The target is a DJ-1 family protein from Eubacteriales.

Target sequence: MKMLMLFSDGFEEIEAAAPIDLLRRAGVSVETCSITENSTLTGAHGIPFGADSVLPQEIDTAKAEALAASYDGLLLPGGQPNAGTLCGDTRVLQIVQAFFAADKITAAICAAPCVFERAGILTDKKATSYPGCIDPASCAEYRQDRVVRDGTVITSRAAGTAIDFGLEILRGLGLAEQAESVRAQILY

Starting minibinder sequence: SEEIRIRIRILEGAIERNQGELKRLIEEGADPEAIRYTARAIVIAKARAKKLKKELREVEAAQ

Predicted structure:
Amino acid sequence: MKMLMLFSDGFEEIEAAAPIDLLRRAGVSVETCSITENSTLTGAHGIPFGADSVLPQEIDTAKAEALAASYDGLLLPGGQPNAGTLCGDTRVLQIVQAFFAADKITAAICAAPCVFERAGILTDKKATSYPGCIDPASCAEYRQDRVVRDGTVITSRAAGTAIDFGLEILRGLGLAEQAESVRAQILY
Amino acid sequence: SEEIRIRIRILEGAIERNQGELKRLIEEGADPEAIRYTARAIVIAKARAKKLKKELREVEAAQ
């Protein structure tokens, strides 16, 4: 199983690192992909991350569909300006839409659910976010749970819910036993 | 079943509202990005509703 993470400068370090770590503990590959020209990105609190790849400058519908076919899910960390940059990027919006259309996991935390709102994938979904980061009317039911999974869409609230978020991604991938094993291993 | 029907009804309402919004944005000469965003939301909601209608038929055929 393989996850794609999209991020840019100002990403929230905990929200990126926690799901990566938990997924990898369960044997899930995670490719980290910078949407900027640079493969080294600086987090919102000054920690540099090296991305595995850099997103092509142009993404058409066929390429977005090819990406969705190559992965089991998409992961978006929060943090600013990262979330705003993701939300304003047409390539990111097309990729989110392709993953959703292909029934692949789409997961976003904190401010990053704004990308799902703008991509139009929350209409009939229960969802959450960092308070104020999406319009409650953009989804069928705005929740304040630490993590919300509705079908293939997974949303969570903040750095403090990042472990719940990573574990729920594993459950959404059909890896519930592995999620429980990882939870116990990390003493959560 | 009833959950699927409710989701379809939500999507159909959103499609109708967004179709009206798209027409308004075009008539106003709004920003091309806003027009594209609204048009994409309609396409996604229609595709989603189509999938759910197929699922509903399969569930009801199995009963």

All binding outcomes are computed from predicted structures of the interface, and nothing is measured.

The first variant is Tyr37→Val, in the binder's second helix, where tyrosine hydrogen-bonds to the backbone of target Glu117 and rests against Arg118. The replacement is predicted to strengthen binding, and the variant becomes the current lead. Valine lies against target Leu93, while its backbone hydrogen-bonds to Gln97. A compact hydrophobic side chain may let the helix settle more favorably than an aromatic ring does.

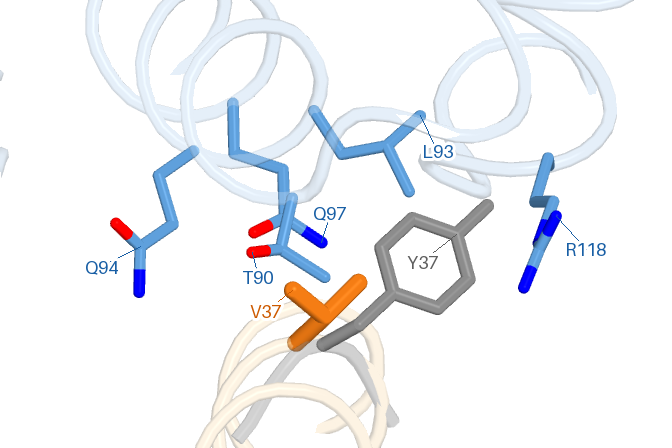
Tyr37→Val near target Leu93, Gln97 and Arg118, with the old binder laid onto the new pose (old side chain gray, new one orange, target residues blue). These views use one predicted model apiece and draw its polar contacts as dashes; the text counts only contacts that most of the models share.

Ile10→Arg changes a first-helix residue that touches target Thr123 and Ala140. The result is a large predicted gain, and Arg10 joins Val37 in the current lead. Arginine keeps the Ala140 contact and hydrogen-bonds to the target backbone at Thr123, Ala137 and Cys139. Its guanidinium group probably satisfies exposed carbonyl oxygens, to which an isoleucine side chain can donate nothing.

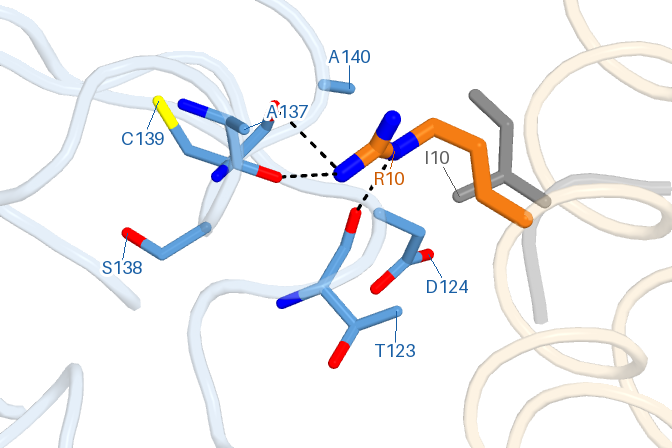
Ile10→Arg beside target Thr123, Ala137, Cys139 and Ala140.

Ile6→Tyr + Ala34→Glu alters one position in each helix, neither in steady contact with the target. This variant is a better predicted binder, and both replacements are carried forward. Tyr6 leans on target Ala140 and hydrogen-bonds to its backbone, whereas Glu34 finds no lasting partner. The contacts suggest a role for tyrosine, but neither replacement is tested alone, so the credit belongs to the pair.

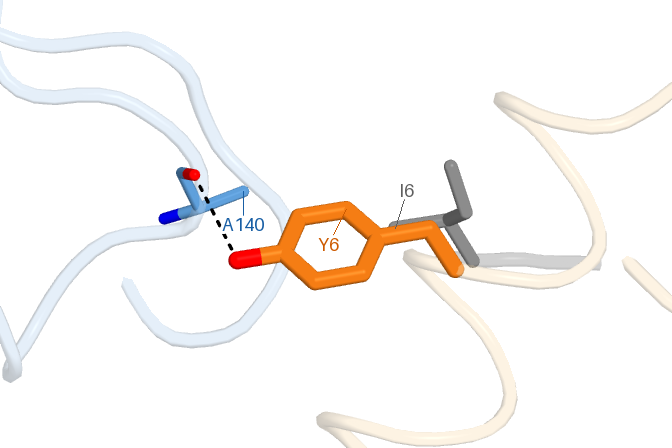
Ile6→Tyr beside target Ala140.

Next comes Arg7→Lys + Val37→Phe. In the first helix, Arg7 touches target Asp124, hydrogen-bonds to its backbone and forms a salt bridge with Asp150; Val37 meets target Leu93 and Gln97. The combination is predicted to weaken binding, so the current lead stands. Lys7 only rests against Asp124, and binder Tyr6 loses its hydrogen bond. Phe37 spreads across target Thr90, Leu93, Gln97 and Arg118, but wider contact need not mean a better fit. This variant alone cannot show which replacement is responsible.

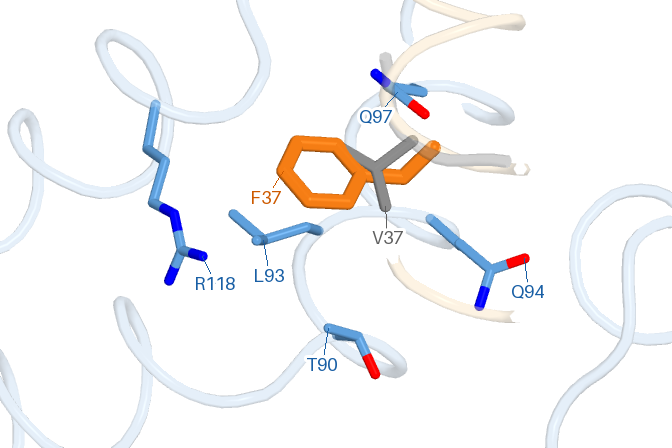
Val37→Phe among target Thr90, Leu93, Gln97 and Arg118.

Arg10→Phe puts an aromatic ring where arginine bonds to the target backbone at Thr123, Ala137 and Cys139. A large predicted loss follows, and arginine stays. Phenylalanine still touches target Ala140, but the hydrogen bonds disappear and binder Tyr6 no longer packs there. As with isoleucine, hydrophobic contact appears to be a poor substitute for hydrogen-bond donors at this site.

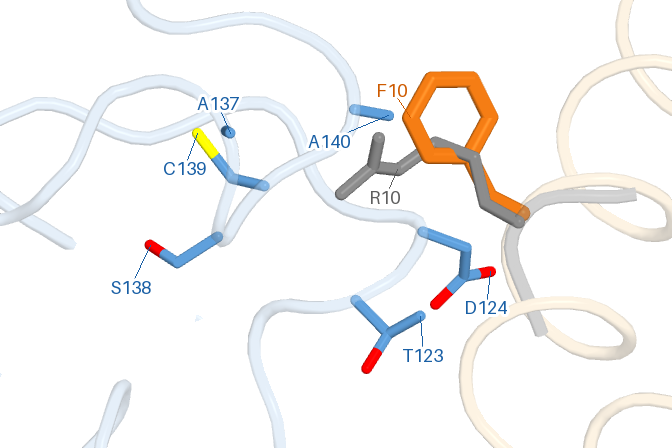
Arg10→Phe beside target Thr123, Ala137, Cys139 and Ala140.

In the second helix, Ile44→Asn replaces a side chain lying against target Gln97 and Phe100. Predicted binding is about the same, and the current lead keeps isoleucine. Asparagine maintains contact with Phe100 and hydrogen-bonds to the backbone of Gln97, which may compensate for its smaller hydrophobic surface.

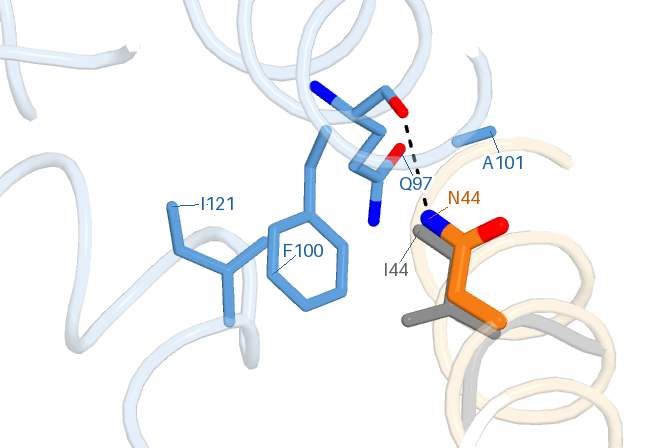
Ile44→Asn near target Gln97 and Phe100.

Arg48→Glu reverses a charge one turn farther along. Arginine here lies against target Phe100 and forms a salt bridge with Asp124, close to the positive Lys125. The replacement is predicted to destabilize the complex greatly and is not kept. The variant cannot be placed reliably on the target, so its contacts are unknown. A plausible cause is that attraction to Asp124 becomes repulsion, which nearby Lys125 cannot offset.

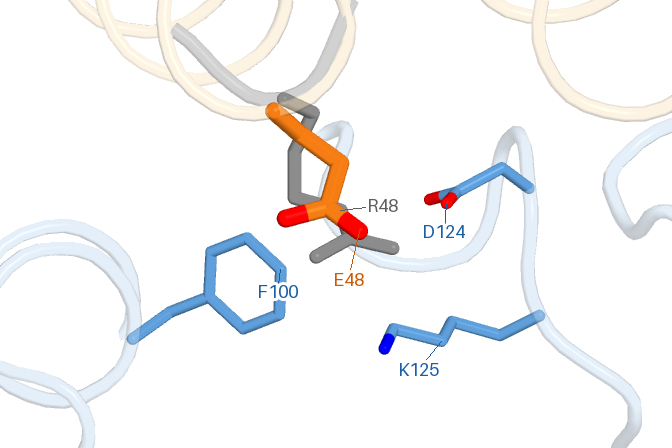
Arg48→Glu near target Phe100, Asp124 and Lys125, with the variant laid onto the earlier design's pose.

Arg40→Phe exchanges a second-helix residue that forms a salt bridge with target Glu65 and touches Gln97. There is little predicted change, leaving the current lead in place. The ring settles against target Gln97 and Ala101, and this packing may balance the lost ion pair.

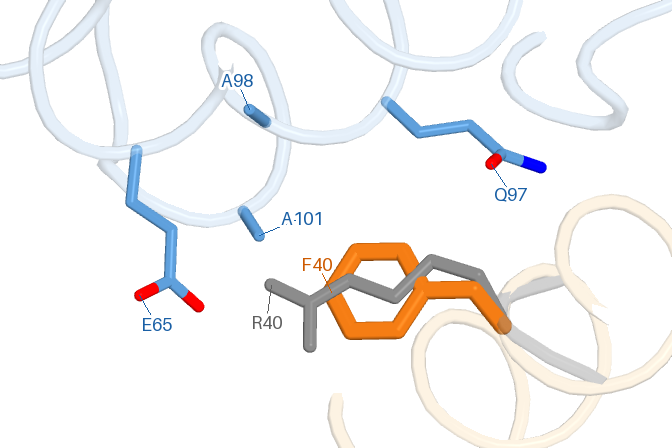
Arg40→Phe near target Glu65, Gln97 and Ala101.

In Arg10→Phe + Ala41→Gln, the arginine bonded to the target backbone changes along with a second-helix alanine that only grazes target Gln97 and Ala119. The variant is a far poorer predicted binder and is set aside. Gln41 hydrogen-bonds to the backbone of target Arg118 and touches Gly120, but Phe10 again lacks arginine's hydrogen bonds, and binder Val37 loses its bond to Gln97. Arg10→Phe alone causes a large loss, so it probably dominates here too.

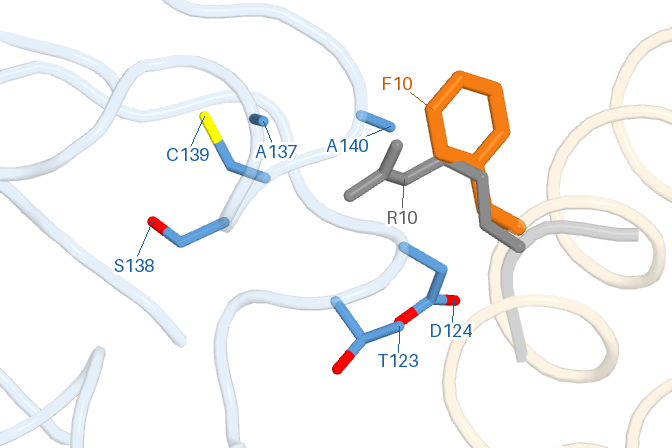
Arg10→Phe in the paired variant, beside target Thr123, Ala137, Cys139 and Ala140.

Lys51→His affects a second-helix residue that merely brushes target Asp103 in the current lead. Predicted binding hardly moves, and lysine is retained. Histidine makes no persistent target contact, suggesting that this peripheral position has little to lose.

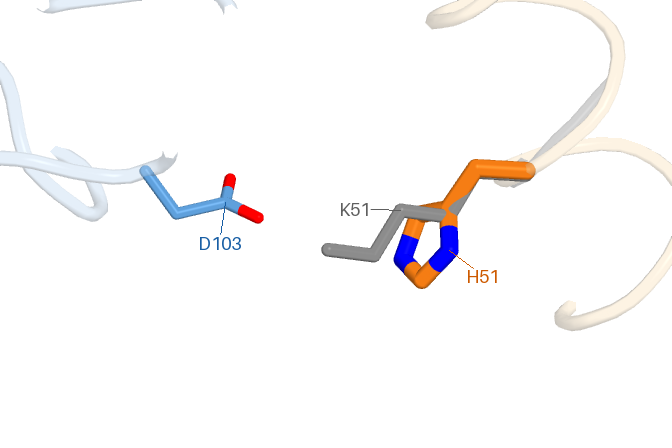
Lys51→His near target Asp103.

Ala14→Thr + Arg48→Trp involves a first-helix alanine at the fringe of target Thr123 and the arginine that meets target Phe100 and Asp124. Together they are predicted to weaken binding sharply, and neither is adopted. No dependable arrangement of the complex emerges. Tryptophan, like glutamate, cannot form a salt bridge with Asp124, which may explain the loss, although a contribution from Thr14 cannot be excluded.

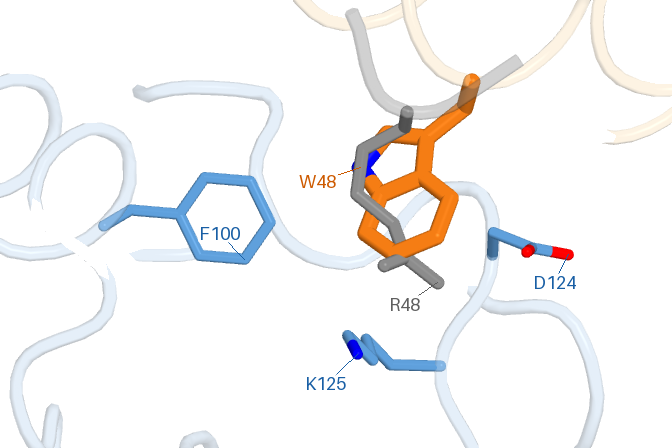
Arg48→Trp near target Phe100, Asp124 and Lys125.

Near the start of the first helix, Glu3→Asp shortens a side chain in marginal contact with target Lys126. The predicted effect is neutral, so the current lead is unchanged. Aspartate has no steady target partner, and the original contact probably contributes little.

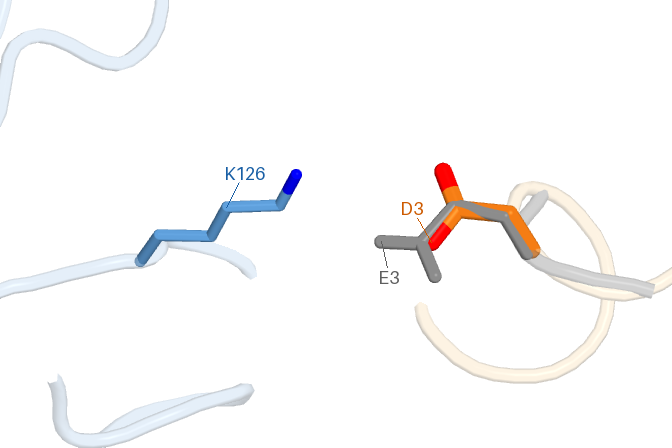
Glu3→Asp near target Lys126.

Lys51→Asn places a small amide where lysine just reaches target Asp103. The variant is a comparable predicted binder and is not carried forward. Asparagine, like histidine, forms no lasting contact, so a positive charge seems dispensable here.

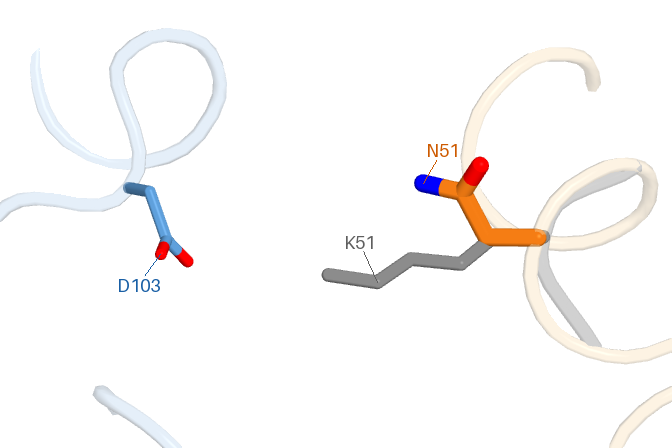
Lys51→Asn near target Asp103.

Arg40→Ala + Lys46→Met replaces the arginine that meets target Glu65 and Gln97, plus a second-helix lysine with no regular target contact. Neither a predicted gain nor a loss is evident, and the current lead remains. Ala40 only skims Gln97, and Met46 does not engage the target. Taken with Arg40→Phe, this suggests that the Glu65 salt bridge needs little compensation, perhaps because water screens it.

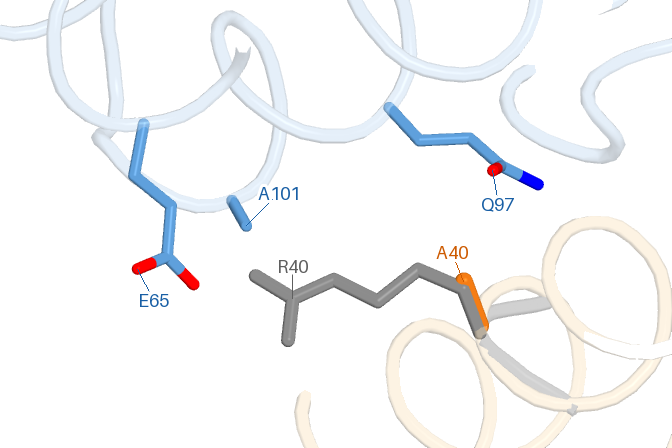
Arg40→Ala near target Glu65, Gln97 and Ala101.

Arg7→Lys, now on its own, changes the residue that bonds to target Asp124 and Asp150 while sitting near the positive Lys125 and Lys126. Predicted binding is essentially unchanged, and arginine stays. Lysine keeps touching Asp124 but loses the hydrogen bond and salt bridge, and binder Tyr6 loses its hydrogen bond too. Reduced charge repulsion and a new contact between binder Leu52 and Asp124 may compensate. By inference, the loss with Arg7→Lys + Val37→Phe comes from phenylalanine, alone or in combination with lysine.

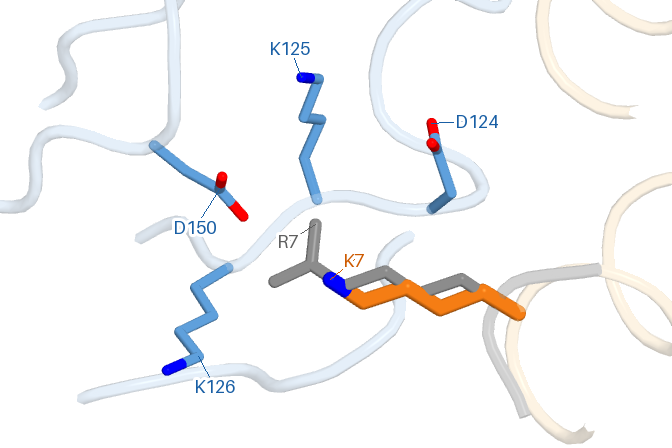
Arg7→Lys among target Asp124, Lys125, Lys126 and Asp150.

The best design overall carries Ile6→Tyr + Ile10→Arg + Ala34→Glu + Tyr37→Val. It is a far better predicted binder than the starting design, and its interface is modelled with confidence.

Final sequence: SEEIRYRIRRLEGAIERNQGELKRLIEEGADPEEIRVTARAIVIAKARAKKLKKELREVEAAQ

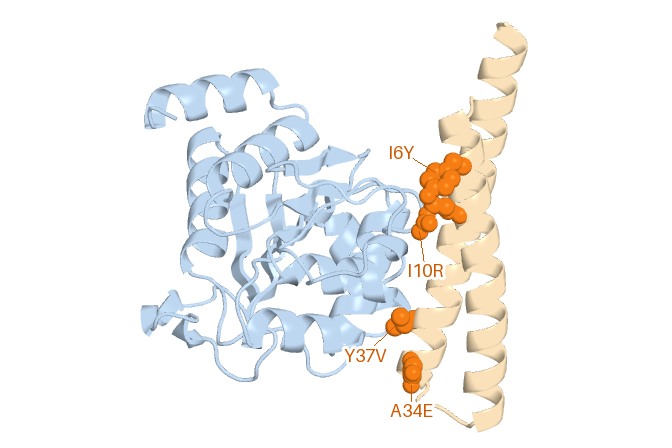
The final complex, with the target pale blue, the binder pale orange and side chains that differ from the start as orange spheres.

Against this target, the predictions favor arginine at binder position 10, donating hydrogen bonds to the backbone of target Thr123, Ala137 and Cys139, and at position 48, pairing with target Asp124 beside Phe100. They also favor compact, hydrophobic valine at position 37 against target Leu93. Binder Tyr6, next to target Ala140, is supported together with Glu34.

Binder positions 3, 7, 40, 44, 46 and 51 tolerate the replacements tried, without predicted benefit. The choices to avoid are a hydrophobic residue at position 10, a negative charge at 48 and, less certainly, a bulky aromatic ring at 37 or 48.